Nanobody substitutions against a bacterial AB hydrolase-1 domain-containing protein

Target, an AB hydrolase-1 domain-containing protein: MVETRILTPRGVTLAGTFVSPVDSVDAAVLFSHSFLADRHSAEHFDRLARQYRAAGYATLEFDYSGHGQSGDEIITLDAEVEDLRAASGWLADQGYSRQIVHAHSFGASVALTARPKAVLTYILSSPRIGPMSVDWRQIFSEDQLADLEQIGATTIPDDSASMRRQFTISKQTLADLSMGDANKLLAGLDKPTLIIHDATDAEFGLLEMTQEAFPLLPNGSRVEVAQDAFFGESINVEALDAPSLEWVRRWVPVVRGR

Starting nanobody, numbered sequentially along the chain: EVQLVESGGGVVQPGGSLRLSCVASRIHARFIDMAWYRQTPGNQRDWLATIQISGTLFYADSVKGRFTVSRDNAKNTVYLQMNSLRPEDTALYYCRDHDLGYWGQGTLVTVSS

This is the structural model for those sequences.
């Protein structure tokens, strides 16, 4: 297990955890966390990373710019796209040329936009593949709205376990969160993609968006709807994560060191 | 690290009303979808209502027209207004954060004469 630092083209340093099983060769899982989350995704990614390592894959969990222990920056889709590409490049420099991206929620939008060249397949949990209209003035305080107008940026407190005090966002951040046109996100995607919705995603309107977008996915792609939620207590974790493990074994089989 | 705290439960007569609150300890709750569920002993949790970040609302058929979900972002709070309560609404009520998936301890609603 290695704490690692990844320099981005913008000069921001990304913080991450890289773990390579003894018998791993060239296959790695790169995680893409959601908006205002961190590399752990509320234990979700830590759990998955342990299972991927037991199956022989190296894992990289990292914090996007402006999140967790990574360098501070205004959070934007463009910045996160560069961050994911930098993390993928870092893995390739370590000898991991056969990569899987496992992305959650908005992290799926980042992954689908970034499309790092070493990535052979995508696993997307609870993605939002469709636009939504948001009246951001109903979300922010009067002080935050004034900052956005006067400075072009505002902050949101970070109350996670990280040492970060706040997230910095702009009007561009809000536009990025609202823009999820399926045709644009999926245009030219030629890597097989697994979409996994948990038991609650239909209740949040996400499954319908995926069903509508499914014809845009490349051949070999699949949608799974799990019996349990991704998060919480008393869930059958092995059954919940099995489709992801089966997927990576199929599309990016490991060759253990002989 | 309790992230969601439900309150407002109690004992009420049939036909009565209650307003449940869900206070998120993390400010990011304004930027994700939130939902209400309930559970009776021996059963799985039943979904009741969802409020998306967009303001779009969804309701289960069993509560449509009687329950209203709303959000007060200044207080980082999601509400469930329950009207025309029936004995079958007796349950432990939970809120849930979609992205992080934590459940609170719940708040008990008892509808009895």
């Amino acid at each position: 297990m290695v704490e690692t630092r990844i320099l981005t083209p913008r000069g921001v340093t990304l913080a991450g955890t890289f773990v390579s099983p003894v018998d791993s060769v060239d296959a790695a899982v790169l995680f893409s966390h959601s908006f205002l989350a961190d590399r752990h995704s509320a234990e979700h990614f830590d759990r998955l990373a342990r299972q991927y390592r037991a199956a022989g894959y190296a894992t990289l969990e990292f914090d996007y710019s402006g999140h967790g222990q990574s360098g501070d920056e205004i959070i934007t889709l463009d910045a996160e796209v560069e961050d994911l590409r930098a993390a993928s490049g870092w893995l390739a420099d370590q000898g991991y040329s056969r990569q899987i991206v496992h992305a959650h929620s908005f992290g799926a939008s980042v992954a689908l936009t970034a499309r790092p060249k070493a990535v052979l397949t995508y696993i997307l949990s609870s993605p939002r593949i469709g636009p939504m209209s948001v009246d951001w003035r109903q979300i922010f305080s009067e002080d935050q709205l004034a900052d956005l107008e006067q400075i072009g940026a505002t902050t949101i407190p970070d109350d996670s376990a990280s040492m970060r005090r706040q997230f910095t966002i702009s009007k561009q951040t809000l536009a990025d969160l609202s823009m999820g046109d399926a045709n644009k996100l999926l245009a030219g995607l030629d890597k097989p993609t697994l979409i996994i919705h948990d038991a609650t995603d239909a209740e949040f309107g996400l499954l319908e968006m995926t069903q509508e977008a499914f014809p845009l996915l490349p051949n070999g792609s699949r949608v799974e709807v799990a019996q349990d939620a991704f998060f919480g207590e008393s869930i059958n974790v092995e059954a919940l994560d099995a489709p992801s493990l089966e997927w990576v074994r199929r599309w990016v089989p490991v060759v253990r060191g002989r | 690290e309790v992230q969601l705290v439900e309150s407002g439960g109690g004992v009420v007569q049939p036909g009565g009303s209650l307003r449940l609150s869900c206070v998120a300890s993390r400010i990011h709750a304004r930027f994700i979808d939130m939902a209400w569920y309930r559970q009776t002993p021996g059963n799985q949790r039943d979904w009741l209502a969802t409020i998306q970040i967009s303001g779009t609302l969804f309701y289960a058929d069993s509560v449509k027209g009687r329950f209203t979900v709303s959000r007060d972002n200044a207080k980082n709070t999601v509400y469930l207004q329950m009207n025309s309560l029936r004995p079958e609404d007796t349950a432990l009520y939970y809120c849930r954060d979609h992205d992080l998936g934590y459940w609170g301890q719940g708040t008990l609603v008892t509808v009895s004469s």

All structures and outcomes here were predicted by computation, and none was measured.

1. M34W+H98Y changed the binder's CDR1 and CDR3. M34 had grazed target F204, while H98 had hydrogen-bonded to target D201 and rested against F204 and L206. The pair was predicted to give a tighter binder than the start, and this mutant became the working design. W34 still only grazed target F204, and Y98 kept the histidine's partners. Tyrosine may have filled that site better, although its effect could not be separated from that of W34.

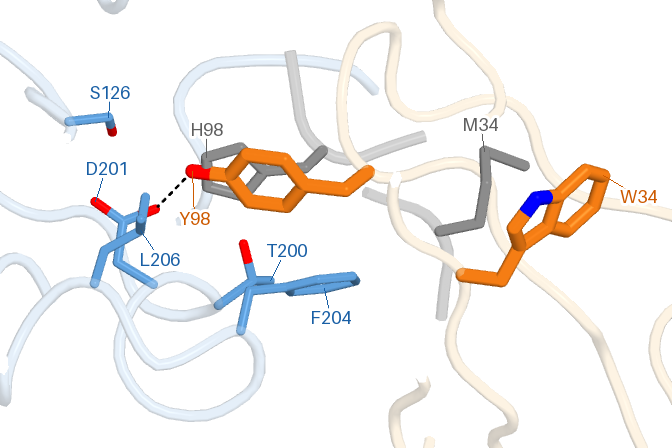
H98Y+M34W near target D201, F204 and L206, with old side chains gray, new ones orange and target residues blue. Here and below, any dashes link polar atoms that lie close in one sampled model; the discussion ignores those that don't recur across predictions.

2. H28V+D33N altered CDR1. H28 had touched target I156 and hydrogen-bonded to D159 and the P157 backbone; D33 had contacted target F204 and formed a salt bridge with R128. Predicted recognition of the target was far poorer than in the working design, which was retained. The mutant could not be placed reliably on the target, so no new contacts were available to explain the drop.

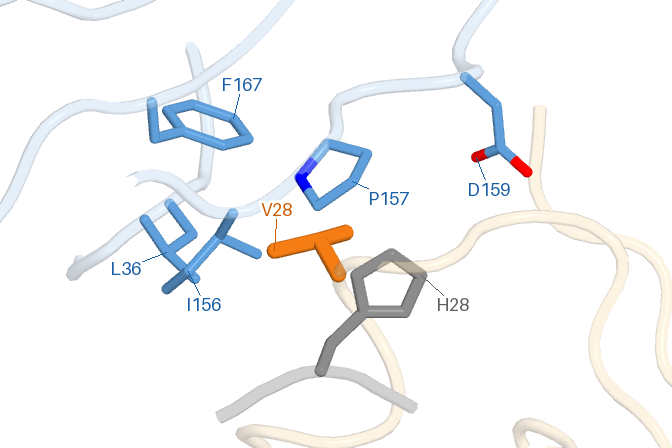
H28V near target I156, P157 and D159.

3. I32S+D33N paired the same replacement of D33, the partner of target R128 and F204, with a change at I32, which had no lasting contact. When modeled, the complex was stabilized, and both substitutions were carried forward. N33 stayed against target F204 without the salt bridge, while binder R30 gained a hydrogen bond to the target I139 backbone and binder F31 reached target L36. The bridge was apparently dispensable here, perhaps because CDR1 settled differently.

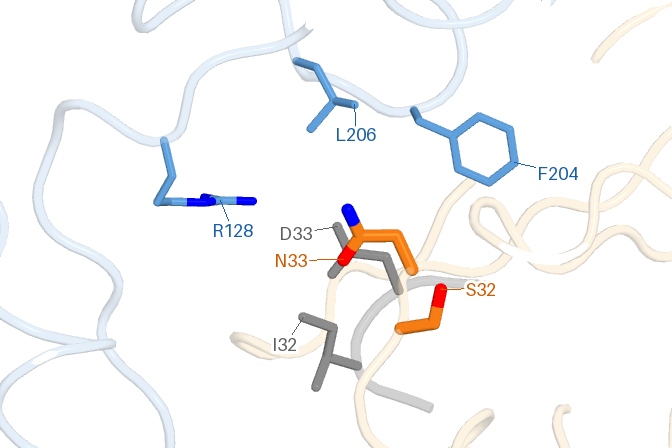
D33N+I32S near target R128, F204 and L206.

4. F31L+R96K replaced a CDR1 ring nestled among target L36, W136, I139, F140 and I156, and a CDR3 arginine that touched target F204 and hydrogen-bonded to the F231 backbone. Computed binding appeared greatly diminished, and the pair was dropped. L31 reached only target I139 and F140, and K96 merely brushed T200 and F204. Leucine was probably too small to span the hydrophobic patch, though the lysine may have contributed.

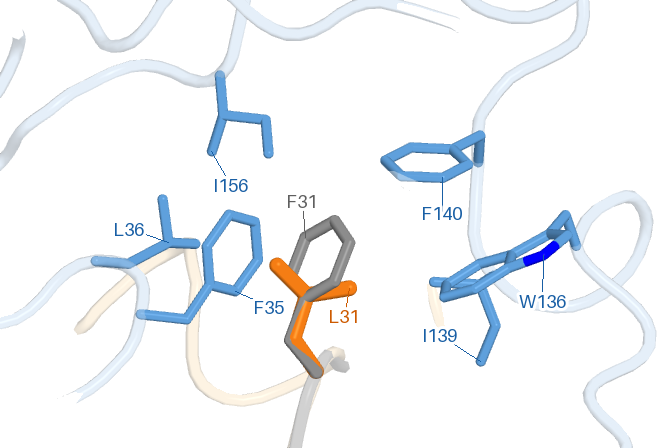
F31L near target L36, W136, I139, F140 and I156.

5. H28P+G101D changed two residues with faint contacts, H28 to target L36 and D159, and G101 in CDR3 to target F231 and G232. The modeled interface was plausibly far less stable, so the working design stood. No dependable binding arrangement emerged. Adding proline and removing glycine both restrict the backbone, which may have distorted either loop.

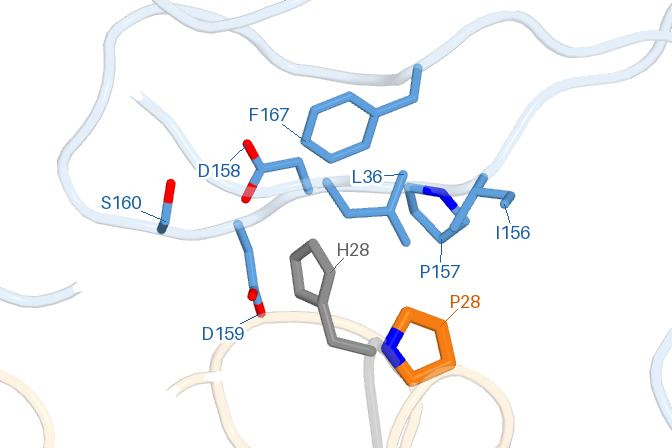
H28P near target L36, P157 and D159.

6. I27T+H28V+A29F+R96L changed CDR1 and CDR3. I27 had touched target P157 and hydrogen-bonded through its backbone to D159, H28 had grazed target L36 and D159, A29 had no steady partner, and R96 had engaged target F204 and F231. The set was predicted to make a tighter binder and was adopted. T27 added a side-chain hydrogen bond to target D159, V28 lay against target L36 and F167, L96 met target T200, and F29 remained unengaged. Binder R26 also gained a salt bridge with target D158. A better polar match to this acidic loop may have outweighed the loss of framework hydrogen bonds to target E203. Both substitutions from mutant 2 were now present, suggesting that their effect depended on their neighbors.

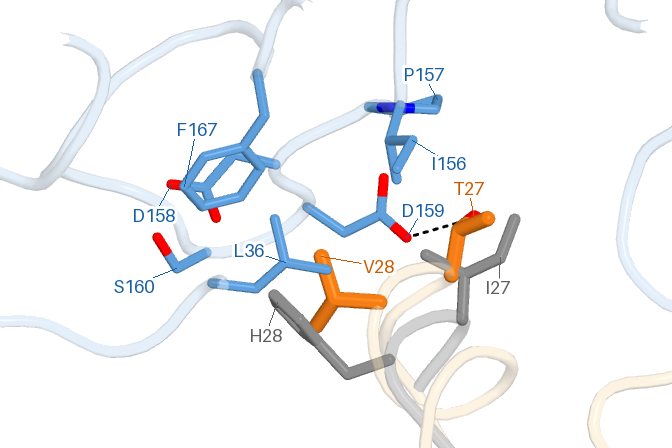
H28V+I27T near target L36, P157, D159 and F167.

7. V28E+T50V replaced the valine against target L36 and F167, and a CDR2 threonine that touched target F204 and hydrogen-bonded to the E203 backbone. Predicted recognition was much poorer, and neither was kept. E28 still touched target L36 but sat close to D158 and D159, V50 made no hydrogen bond, and binder R26 lost its salt bridge. Repulsion from the acidic loop was a likely contributor.

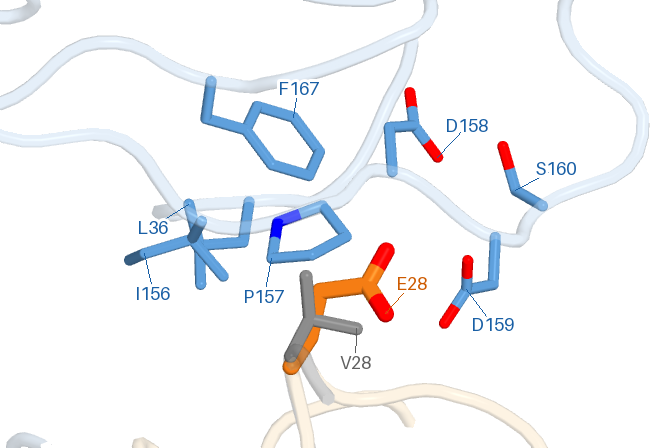
V28E near target L36, D158, D159 and F167.

8. S54Q+F58Y+Y98W+G101A spanned CDR2 and CDR3. Y98 had lain against target T200, D201 and F204, hydrogen-bonding to D201. S54 had skimmed target S133, F58 target E203, and G101 target A42 and F231. The modeled complex was strongly destabilized, and the set was discarded. The binder had no well-defined placement. Tryptophan may have fitted the tyrosine's site poorly, but any of the four could have been responsible.

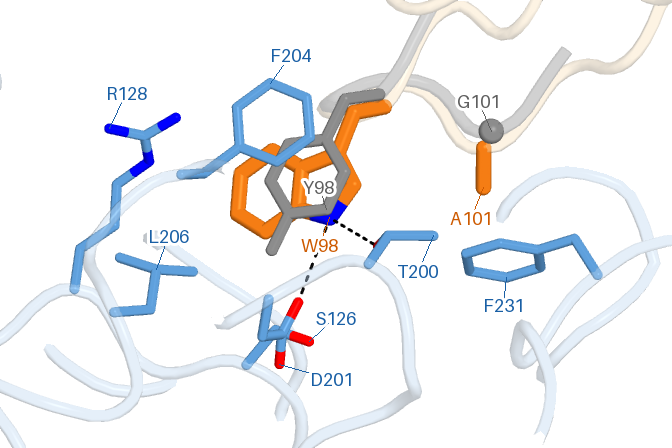
Y98W+G101A near target T200, D201, F204 and F231.

9. F31G+Y98F removed the ring that sat among target L36, W136, I139, F140 and I156, along with the hydroxyl that bonded to target D201. Predicted binding appeared sharply diminished, leaving the working design unchanged. No trustworthy complex was obtained. The loss of a hydrophobic anchor, a hydrogen bond or both could have accounted for this.

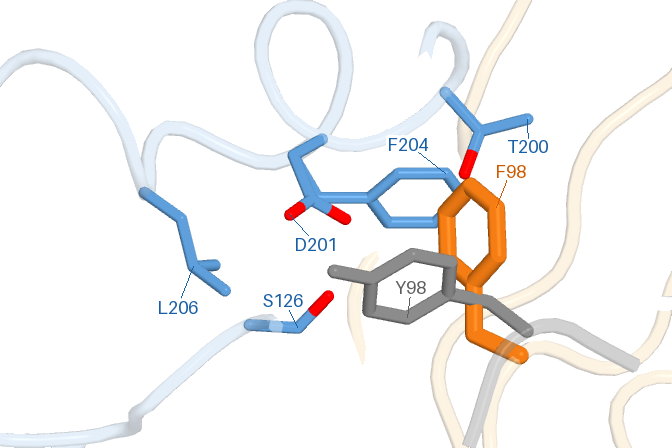
Y98F, laid onto the earlier design's pose, near target T200, D201 and F204.

10. T56E+F58N altered CDR2, where T56 had no lasting contact and F58 only brushed target E203. The predicted interface was plausibly more stable, and this mutant became the working design. Neither new residue steadily touched the target. However, binder I53 gained a backbone-to-backbone hydrogen bond with target D135 and binder S54 settled against target S133, while binder V28 left target F167. The benefit was probably indirect, through the seating of CDR2.

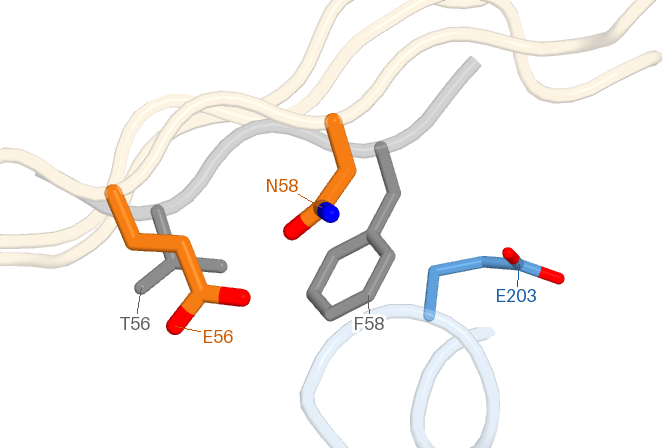
F58N+T56E near target E203.

11. S54R+L96M replaced the residues resting on target S133 and T200, respectively. The pair was predicted to make a looser binder and was set aside. R54 only grazed target S133, M96 moved to target F231, and binder I53 lost its contact with target M132 and its bond to D135. The bulky arginine may have unseated CDR2, though the methionine's share was unknown.

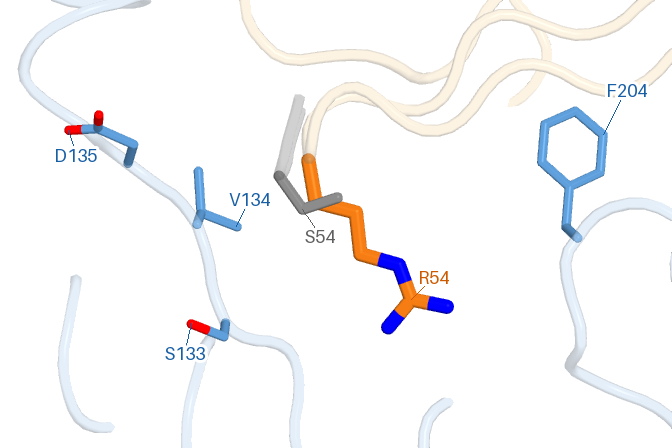
S54R near target S133, V134 and D135.

12. T27Y+I53R changed the threonine engaging target P157 and D159, and the isoleucine lying on target M132, V134 and I139. Computed recognition was far poorer than in the working design, which stayed in place. Y27 touched target I156 and P157 and traded the D159 hydrogen bonds for one to Q144. R53 kept the hydrophobic neighbors but lost the backbone bond to target D135 and approached R128. Charge repulsion and lost hydrogen bonds were both plausible causes.

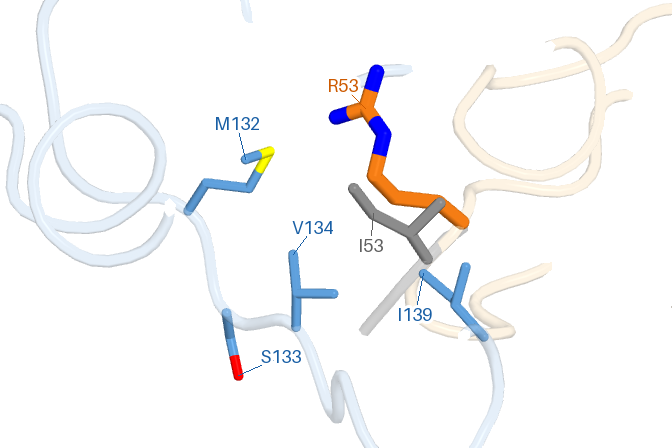
I53R near target M132, V134 and I139.

13. F31Q+S54A exchanged the ring against target L36, I139, F140 and I156, and the serine against target S133. In the model, the complex was severely destabilized, and the mutant was dropped. Its position on the target was uncertain. A polar amide likely suited the hydrophobic patch poorly, consistent with mutants 4 and 9, although F31 was never changed alone.

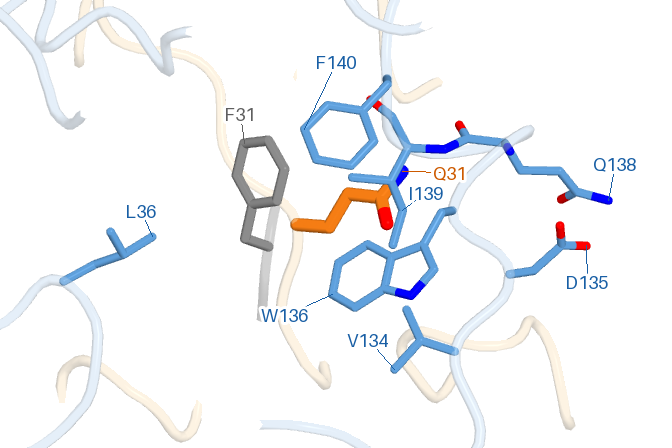
F31Q, laid onto the earlier design's pose, near target L36, I139 and F140.

14. T27N+N33M replaced the threonine contacting target P157 and D159 and the asparagine on target F204. Modeled binding appeared greatly diminished, so neither was retained. N27 kept only its backbone bond to target D159. M33 touched target F204 and reached M132, but binder Q52 left F204 and binder I53 lost its bond to target D135. Asparagine may have fitted the acidic loop less well, or methionine may have crowded CDR2.

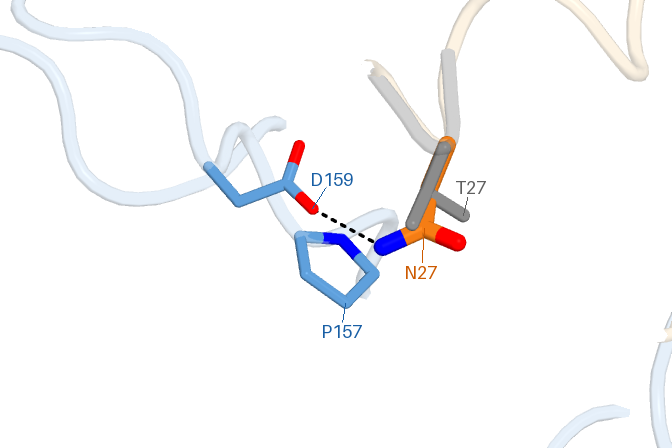
T27N near target P157 and D159.

15. R26K+S54K changed the CDR1 arginine that paired with target D158 and touched S160, and the serine on target S133. The computed interface was plausibly much less stable, and the pair was rejected. K26 touched target D159 without a salt bridge, and K54 only skimmed target S133. Binder T27 and I53 lost hydrogen bonds to target D159 and D135, respectively. Positive charge alone seemed unable to replace arginine's forked group, and a long residue at 54 may again have disturbed CDR2.

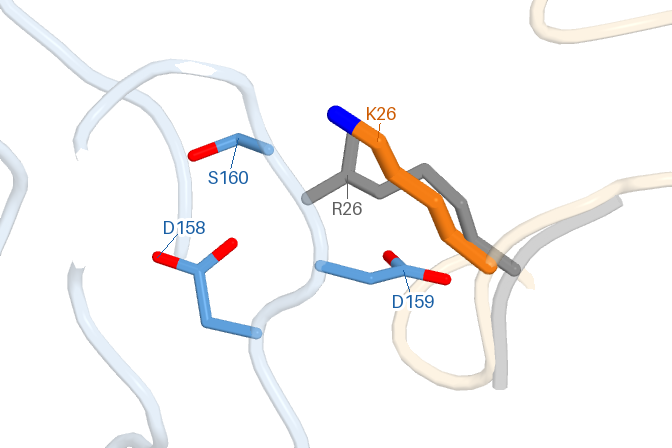
R26K near target D158, D159 and S160.

16. N33V+L96T replaced the residues lying against target F204 and T200, respectively. The pair was predicted to make a far looser binder and was not carried forward. V33 merely brushed target R128, T96 had no steady partner, and binder A35 also left target F204. These short, beta-branched side chains probably covered that helical surface poorly.

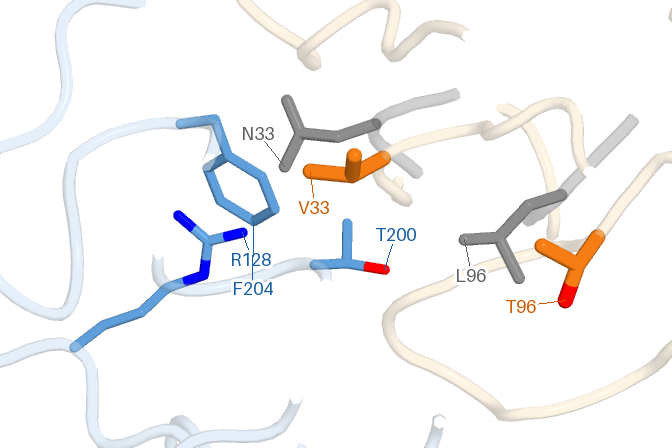
N33V+L96T near target R128, T200 and F204.

17. R30G+Y102N changed a CDR1 arginine that grazed target I139 and a CDR3 tyrosine resting on target A42. Predicted recognition was far poorer, and the working design was kept. G30 still grazed target I139, but N102 lost target A42. Binder F31 gained neighbors, yet binder R26 lost its salt bridge and I53 its backbone bond. Glycine may have loosened CDR1, adding to the loss of the tyrosine contact.

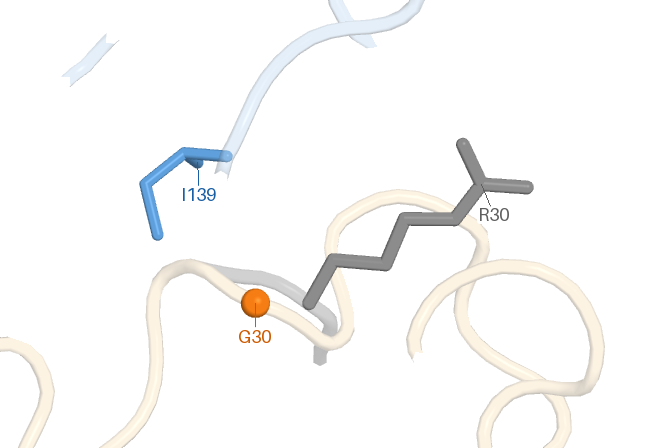
R30G near target I139.

The best design overall was mutant 10: EVQLVESGGGVVQPGGSLRLSCVASRTVFRFSNWAWYRQTPGNQRDWLATIQISGELNYADSVKGRFTVSRDNAKNTVYLQMNSLRPEDTALYYCLDYDLGYWGQGTLVTVSS

It carried I27T+H28V+A29F+I32S+D33N+M34W+T56E+F58N+R96L+H98Y and was predicted to bind far better than the start, with a well-defined interface.

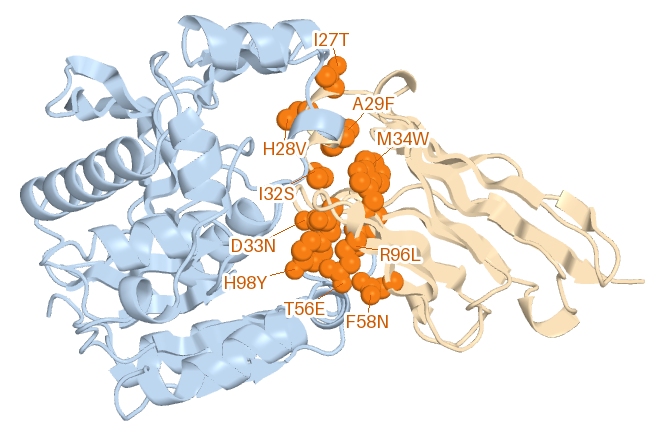
The whole final complex, with the target pale blue, the binder pale orange and side chains that differ from the start as orange spheres.

Because substitutions always came in groups, preferences at single positions remained inferences. In the binder's CDR1, the predictions favored an aromatic F31 in the hydrophobic patch of target L36, I139, F140 and I156, with a small nonpolar V28 nearby. They favored R26 and T27 for a salt bridge and hydrogen bonds to target D158 and D159. In CDR2, they favored a hydrophobic I53 on target M132, V134 and I139, its backbone bonded to D135, beside a small S54. Around target T200, D201 and F204, they favored a neutral N33, a nonpolar L96 and a hydrogen-bonding aromatic Y98 in the binder.

The predictions disfavored mutants that placed negative charge near target D158 and D159 or positive charge near target R128. They also disfavored those that removed the ring at binder position 31, put long basic side chains at 54, introduced beta-branching at 33 and 96, or added proline or glycine to CDR1.